User: The target is the NYN domain-containing protein from Ktedonobacteraceae, and the binder is a minibinder of 76 residues.
Target sequence: MTRQIFVDGYNVIKNNPMFQSLGVHSLANARRILIQQLKNRYRLSEFSVSVVFDGDGAKEQTSHEEHIRIIYSRYGEKADQVIIRLALQARNMGYEVDMYSDDGEIRDAVVERGGNPRSTANLATQLKSAPRDVEARAQHRIETRRIYGLNPADKAKWDYEETGAQHHRGKKKKRKGRH
Starting binder sequence: PSKKELMRRALEIMRRANRRYKERGEELTAEEKAELERLAEESGNDEFDQFVNIAVQLGGEFMDILVPVLESPIRQ

This is the structural model for those sequences.
């Protein structure tokens, strides 16, 4: 059984001085940096990671960057409502749940549903603690570019996901969330 | 050296690295990474340390985001 991680995106940005500084300059860039740090920190893990932001569109928007799911709530729904719903769903499916936010109400709601709230300071520590992890991910990125950029493996990777094929396209480890 | 002086030295390293990355696609050298980390540790400033960690972790493609923020008078 694995774990699902939920990140209250704007709560992290407003409560972390570095992300707050980025956000004053450009909120879009603060989001880009947060998402990239999450990608780097969890690239080799089996964990599902979702970052949720307040959105203003007519519908909830979901996209992916590698294994990071990026969710914008619809107009009229807060990111915390989305996170609480998804955390309950994950718990009902038997996943352990970690949720990063300093908001007391969402933290209490997550505990009530059997999840583990974590502080944004704890997230910052986890994102910071990867100098060796950064080098390993940089080397992994270089090798991935060599493999996929030199042949149609990038297309085959997409086809693999659609067809359910059991291919192993130069992945170093299969037992963790690869990726 | 003061926190501001340490930050100024780190900013100079990052500006030079950003220019080099834009021109030649070259990442931070190991020497540059070590110096940035030393400046961050010596400063004792958590926000500055986080900026340095981002620069070291994410590399040259993000320097265009980081350098202007460090140059901003709002967050110096």
Everything here is computed, structures and outcomes alike: no binder was made or tested, and every effect on binding is a prediction. Round 1 is I54M/P73Q. What do the two old residues do, and what follows?

Advisor: I54, on the binder's helix 3, packs against the target's M18, I33 and Q37. P73, near the end of helix 4, has no steady target contact. The predicted effect of the pair is positive, and large. M54 keeps all three of those contacts and adds the target's F19 and L22, while Q73 hydrogen-bonds to the target's S21. In the shifted pose, binder F51 loses L22 and V69 loses S21. Methionine's longer, flexible chain probably reaches more of the greasy surface, but the two substitutions came together, so neither can claim the gain. Both go into the baseline.

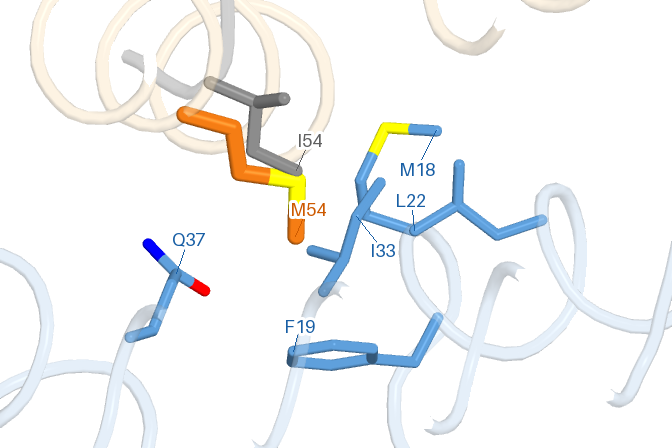
I54M in close-up, with the old side chain gray, the new one orange and the target's M18, F19, L22, I33 and Q37 blue. Here and below, any dashes link polar atoms that lie close in one sampled model; the text goes by what most predictions agree on, which may be fewer bonds.

User: Round 2 is K22D/D49Q. K22 is on helix 1 and D49 on helix 3. Do both face the target?

Advisor: Only D49 does, through a salt bridge with the target's K128; K22 has no steady contact. With both changed, the design is far less likely to bind, by the model. Q49 makes no steady contact, and neither does D22. Nearby, Q50 loses its hydrogen bond to the target's N16 and its packing on M18, and N53 comes away from K128. A neutral glutamine cannot pair with a lysine's charge, which probably matters here, though the pair leaves K22D's share unknown. The baseline stays as it was.

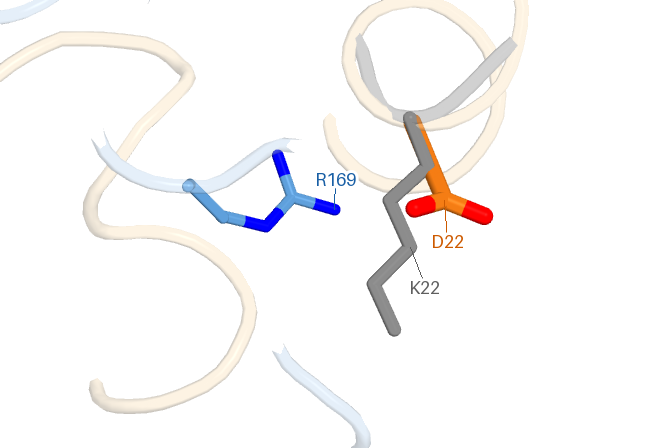
K22D, with the old binder laid onto the new pose and the target's R169 drawn.

User: Round 3 is L66F, on helix 4. L66 only grazes the target's L22 and I33. What does a larger, aromatic side chain do there?

Advisor: It is predicted to destabilize the complex badly. F66 does pack on I33, but the pose shifts and contacts on helix 3 disappear: D49's salt bridge with K128, Q50's hydrogen bond to N16 and N53's packing on K128. The likely reason is size, with the bulkier ring pushing the binder out of its earlier placement. L66 remains.

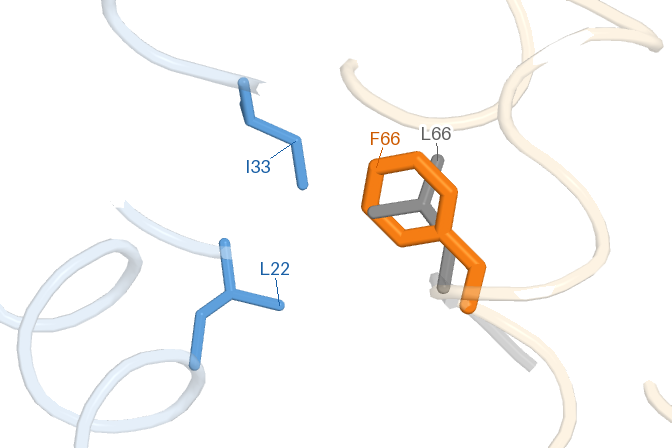
L66F beside the target's L22 and I33.

User: Round 4 is Y21L/D49N. Y21, on helix 1, has no steady target contact, and D49 again holds the salt bridge with K128. Does asparagine serve at 49?

Advisor: The modelled interaction gets much weaker. N49 has no steady contact, nor does L21. E37 forms a new salt bridge with the target's R132, and F51 picks up S21 and L22, yet Q50 loses N16, N53 loses K128 and M54 loses F19. As with glutamine, asparagine is polar but uncharged, so the missing charge is a fair suspect. Each time, though, D49 changed alongside a helix 1 residue, so the evidence is suggestive, not clean. The baseline is unchanged.

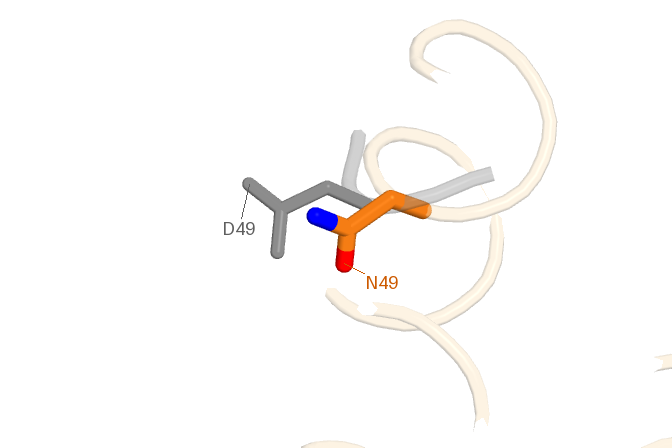
D49N, with the old binder laid onto the new pose; no target residue is close enough to be drawn.

User: Round 5 is Q57N, one carbon shorter on helix 3. What does Q57 hold on to?

Advisor: Its side chain hydrogen-bonds to the target's Q37 and to the backbone of L127. The shorter version is less likely to bind, by the model. Both hydrogen bonds go; instead N57 bonds to the target's N40 through its own backbone and packs on P131. Asparagine carries the same amide, so reach is the probable difference. Q57 is kept.

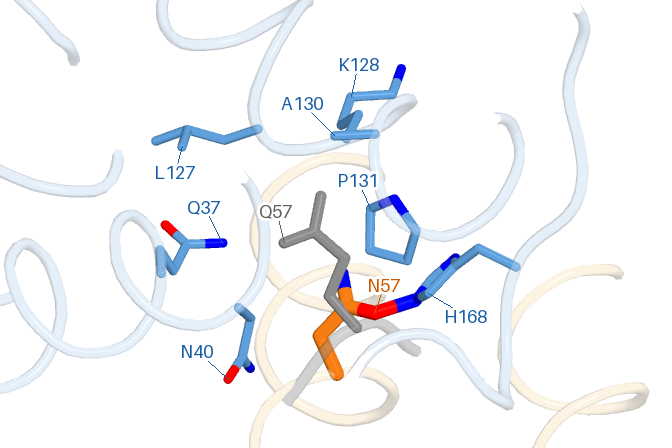
Q57N among the target's Q37, N40, L127, K128, A130, P131 and H168.

User: Round 6 is F51L. F51 sits on helix 3 and packs on the target's M18. Is a ring worth keeping there?

Advisor: The predicted effect of replacing it is positive. L51 packs on M18 just as F51 did, and the gains lie around it: E47 and V69 now pack on M18 too, and L58 reaches Q37. Perhaps the smaller leucine leaves its neighbours more room around that methionine. F51L joins the baseline.

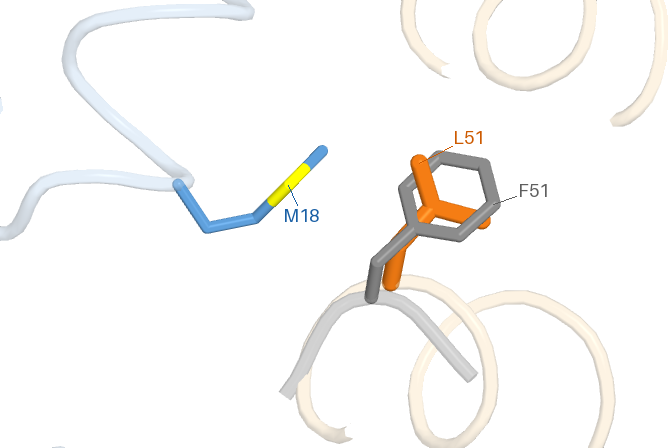
F51L beside the target's M18.

User: Round 7 is L58Q, further along helix 3. L58 packs on the target's I33, Q36 and Q37. Could an amide suit those two glutamines?

Advisor: The model says no, by a wide margin: the variant is far less likely to bind. It also finds no placement it trusts for this complex, so there are no new contacts to compare. Swapping a greasy side chain for a polar one probably costs packing against I33. L58 stays.

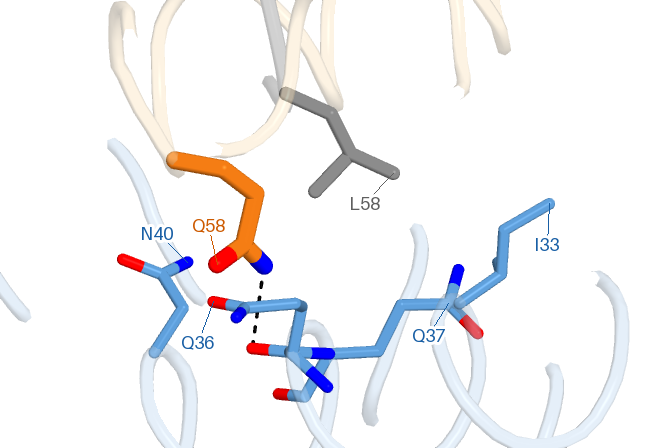
L58Q near the target's I33, Q36, Q37 and N40.

User: Round 8 is Q50N, another loss of one carbon on helix 3. Q50 hydrogen-bonds to the target's N16 and packs on M18. Does asparagine manage both?

Advisor: It manages one, and the modelled interaction gets weaker. N50 still packs on M18, but the bond to N16 is gone. The pose shifts, E47 and L51 lose their packing on M18, and M54 loses Q37. The amide is the same, so the shorter reach is again the likely cause. The baseline keeps Q50.

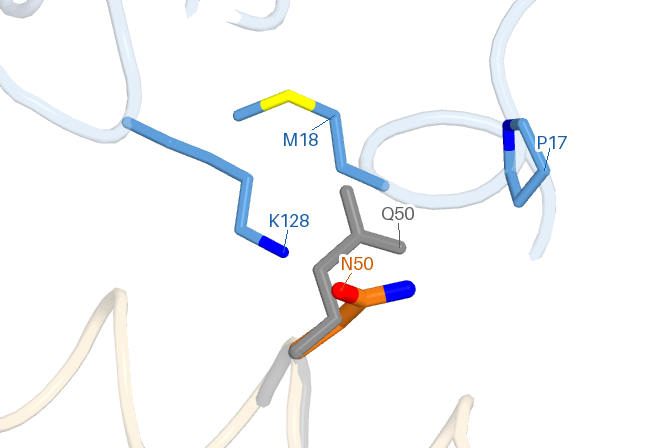
Q50N, with the old binder laid onto the new pose and the target's P17, M18 and K128 drawn.

User: Round 9 is E47K, a reversal of charge on helix 3. What does E47 contribute?

Advisor: E47 packs on the target's P17 and M18 and hydrogen-bonds to S21. Lysine in its place is predicted to destabilize the complex strongly. K47 does little more than brush M18 and S21, and elsewhere Q50 loses N16, L58 loses Q37 and V69 loses H25. This target is rich in lysine and arginine, so an added positive charge is probably unwelcome. E47 stays for now.

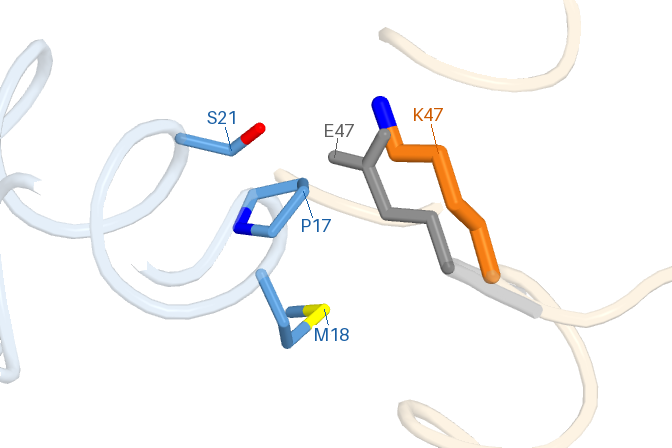
E47K beside the target's P17, M18 and S21.

User: Round 10 returns to that position with E47W, which trades the negative charge for a large aromatic side chain. What becomes of the contacts with P17, M18 and S21?

Advisor: They survive, and the complex is predicted to be more stable than the baseline. W47 packs on P17, M18 and S21 and still has a hydrogen bond to S21, while V69 regains packing on S21. The broad, mostly greasy ring system probably covers more of this patch than glutamate could. So a negative charge isn't essential at 47. E47W is carried forward.

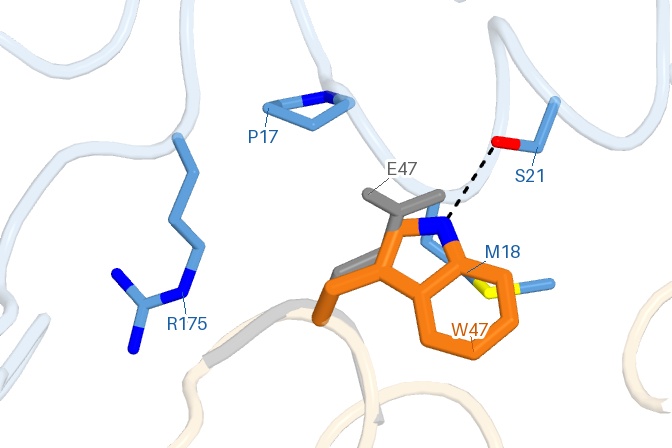
E47W, with the old binder laid onto the new pose and the target's P17, M18, S21 and R175 drawn.

User: Round 11 is M54Y. M54 now packs on the target's M18, F19, L22, I33 and Q37. Can tyrosine cover the same ground?

Advisor: On paper it does, touching the same five residues, yet the design is much less likely to bind, by the model. The visible losses are next door: N53 leaves K128, and Q57 loses its hydrogen bonds to Q37 and the backbone of L127. A stiff ring probably fits among these residues less easily than a flexible methionine. M54 is retained.

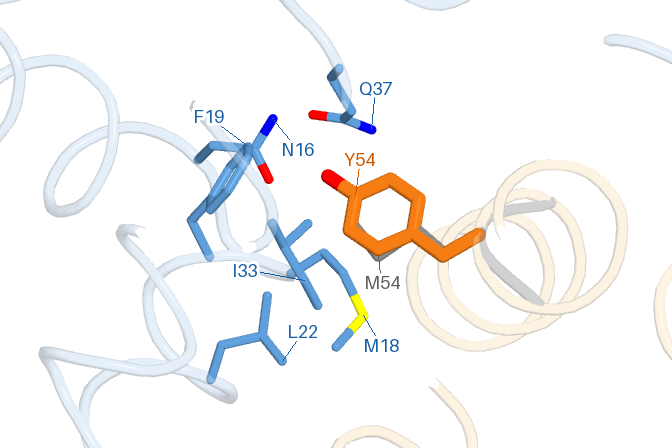
M54Y, with the old binder laid onto the new pose and the target's N16, M18, F19, L22, I33 and Q37 drawn.

User: Round 12 is K3A/P68R. K3, on helix 1, has no steady target contact, and P68, on helix 4, only skims H25. Does anything change?

Advisor: The predicted effect is close to nil. A3 touches nothing steadily and R68 skims H25 as the proline did. The pose shifts somewhat: I65 trades R32 and I33 for L22 and H25, and L58 loses Q37. With so little contact at either site, a flat result is unsurprising. Neither substitution is adopted.

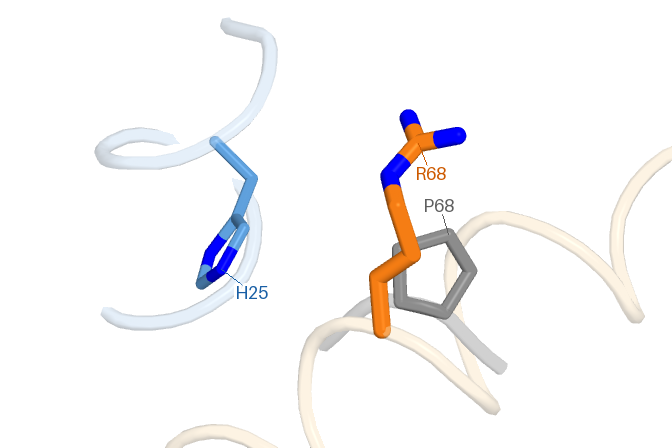
P68R beside the target's H25.

User: Round 13 is E37D/L58Q. E37, on helix 2, has no steady contact, while L58 packs on I33, Q36 and Q37. Does glutamine fare differently now that W47 is in place?

Advisor: The pair is still predicted to weaken binding, though less drastically than L58Q did in round 7. This time there is a pose to read: Q58 hydrogen-bonds to the backbone of the target's I33 and packs on I33 and Q36, but not Q37. N53 loses K128, Q57 loses Q37 and I65 loses R32. The new hydrogen bond apparently doesn't repay the lost greasy packing, although E37D came along too. The baseline holds.

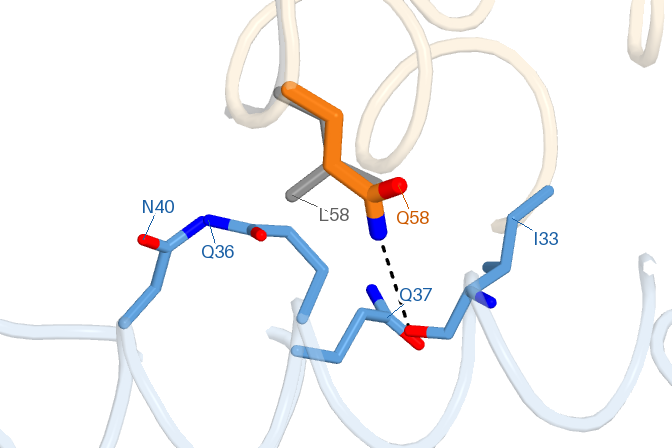
L58Q, from the E37D/L58Q pair, near the target's I33, Q36, Q37 and N40.

User: Round 14 is E61W. E61, on helix 4, forms a salt bridge with the target's R32. Tryptophan works at 47; what about here?

Advisor: Here the modelled interaction gets far weaker, and no trustworthy placement comes out, so W61's contacts can't be read. What is certain is that tryptophan has no negative charge to offer R32, which probably counts against it. E61 stays.

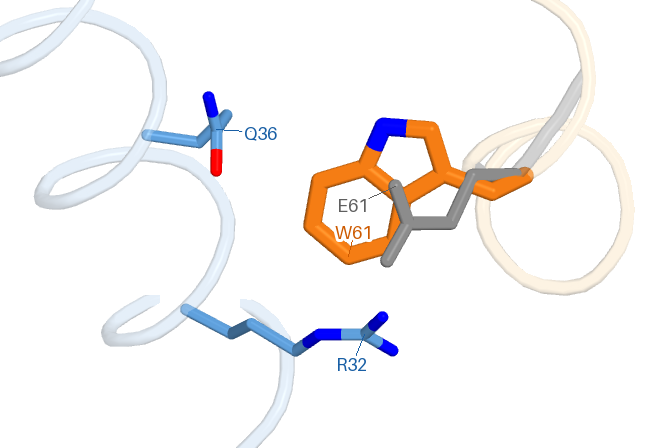
E61W laid onto the earlier design's pose, with the target's R32 and Q36 drawn.

User: Round 15 is M54F: an aromatic ring at 54 again, without tyrosine's hydroxyl. Is the hydroxyl the trouble?

Advisor: Apparently not the main one, because phenylalanine is also predicted to be strongly destabilizing. F54 touches the same five target residues as M54. E37 even gains a salt bridge with R132 and Q57 packs on P131, while L58 loses Q37. These contacts don't explain so large a drop; the stiffness of a ring, shared with tyrosine, is only a guess. M54 remains.

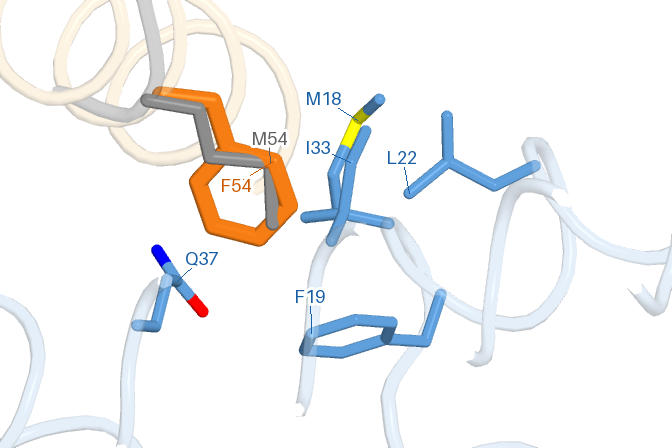
M54F among the target's M18, F19, L22, I33 and Q37.

User: Round 16 is Q73M, at one of the positions changed in round 1. Q73 now just grazes the target's S21. Does it matter?

Advisor: Hardly, by this prediction: the two designs come out about level. M73 has no steady contact, and N53 gains a hydrogen bond to the backbone of K128. Q73's touch was already faint, so there was probably little to lose. Q73 is kept.

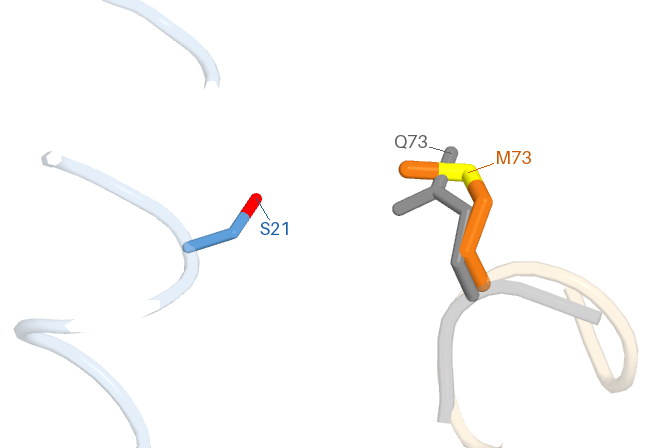
Q73M beside the target's S21.

User: Round 17 is N45D/N53D. N45 is in a loop without steady contact, and N53, on helix 3, packs on the target's K128. Do two more negative charges help?

Advisor: No clear change is predicted, despite some attractive new contacts. D53 still packs on K128 and adds hydrogen bonds to S129, side chain and backbone, and Q57 gains one to N40. D45 touches nothing steadily. Why these additions bring no predicted benefit, the contacts don't say. The baseline stands.

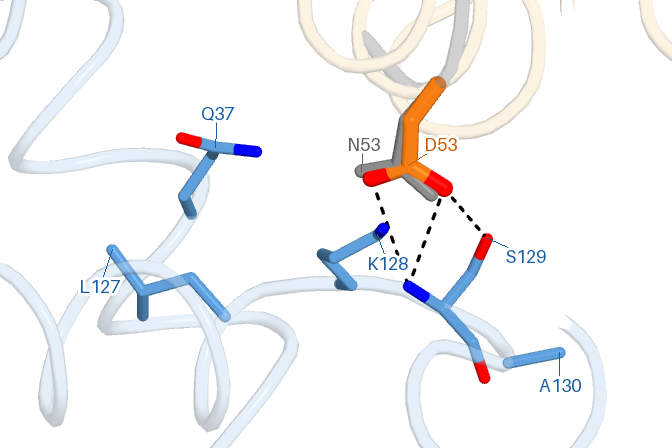
N53D, with the old binder laid onto the new pose and the target's Q37, L127, K128, S129 and A130 drawn.

User: Round 18 is E37S, this time alone. E37 has no steady contact in the baseline. Does losing its charge register?

Advisor: Barely, if at all: the model rates the two about equal. S37 makes no steady contact either, which fits a position that isn't part of the interface. E37 stays.

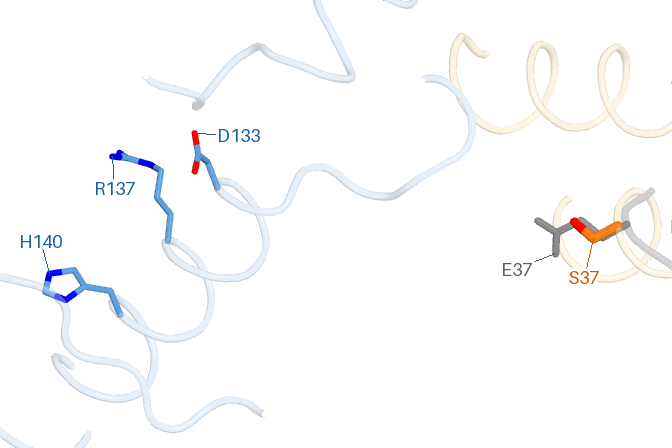
E37S, with the target's D133, R137 and H140 drawn.

User: That is the last round. Which design is best overall?

Advisor: The baseline from round 10, carrying E47W, F51L, I54M and P73Q. It is predicted to bind far better than the start, with a confidently modelled interface.
Final binder sequence: PSKKELMRRALEIMRRANRRYKERGEELTAEEKAELERLAEESGNDWFDQLVNMAVQLGGEFMDILVPVLESQIRQ

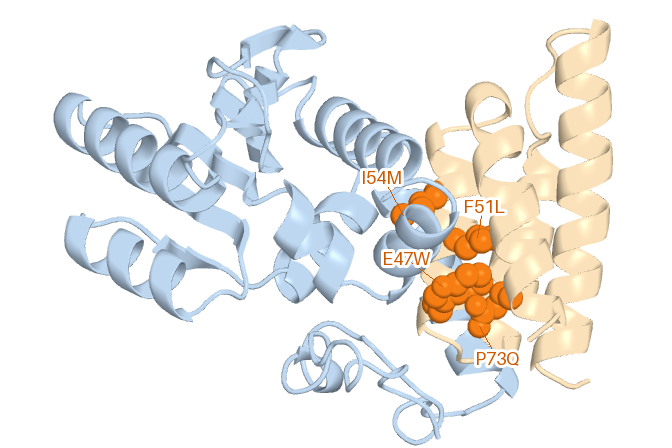
The whole final complex, target pale blue and binder pale orange, with the side chains that differ from the start as orange spheres.

User: So what does this target want from a binder?

Advisor: The predictions favor a helix 3 that presents greasy side chains to the target's M18, L22 and I33, framed by a few well-placed polar ones. At 54 they favor a flexible methionine; tyrosine and phenylalanine both do badly, and the gain over isoleucine came together with P73Q. At 51, leucine beats phenylalanine. At 58, leucine beats glutamine, on its own and alongside E37D. At 47, tryptophan beats glutamate, and lysine is the one to avoid.

The polar positions are exacting. Q50 and Q57 need glutamine's full length, since asparagine weakens both predictions. D49 and E61 face K128 and R32, where a negative charge looks valuable; that is less certain at 49, where both tests changed a second residue. On helix 4, L66 should not grow into phenylalanine. F62, I65 and V69 also pack on the target, but were never varied, so their best side chains remain open.

Positions 37 and 73 look tolerant, as do the pairs 3/68 and 45/53 as tested. The broader caution is that a longer contact list is not a better design: rings at 54 keep every contact methionine makes and still fare far worse.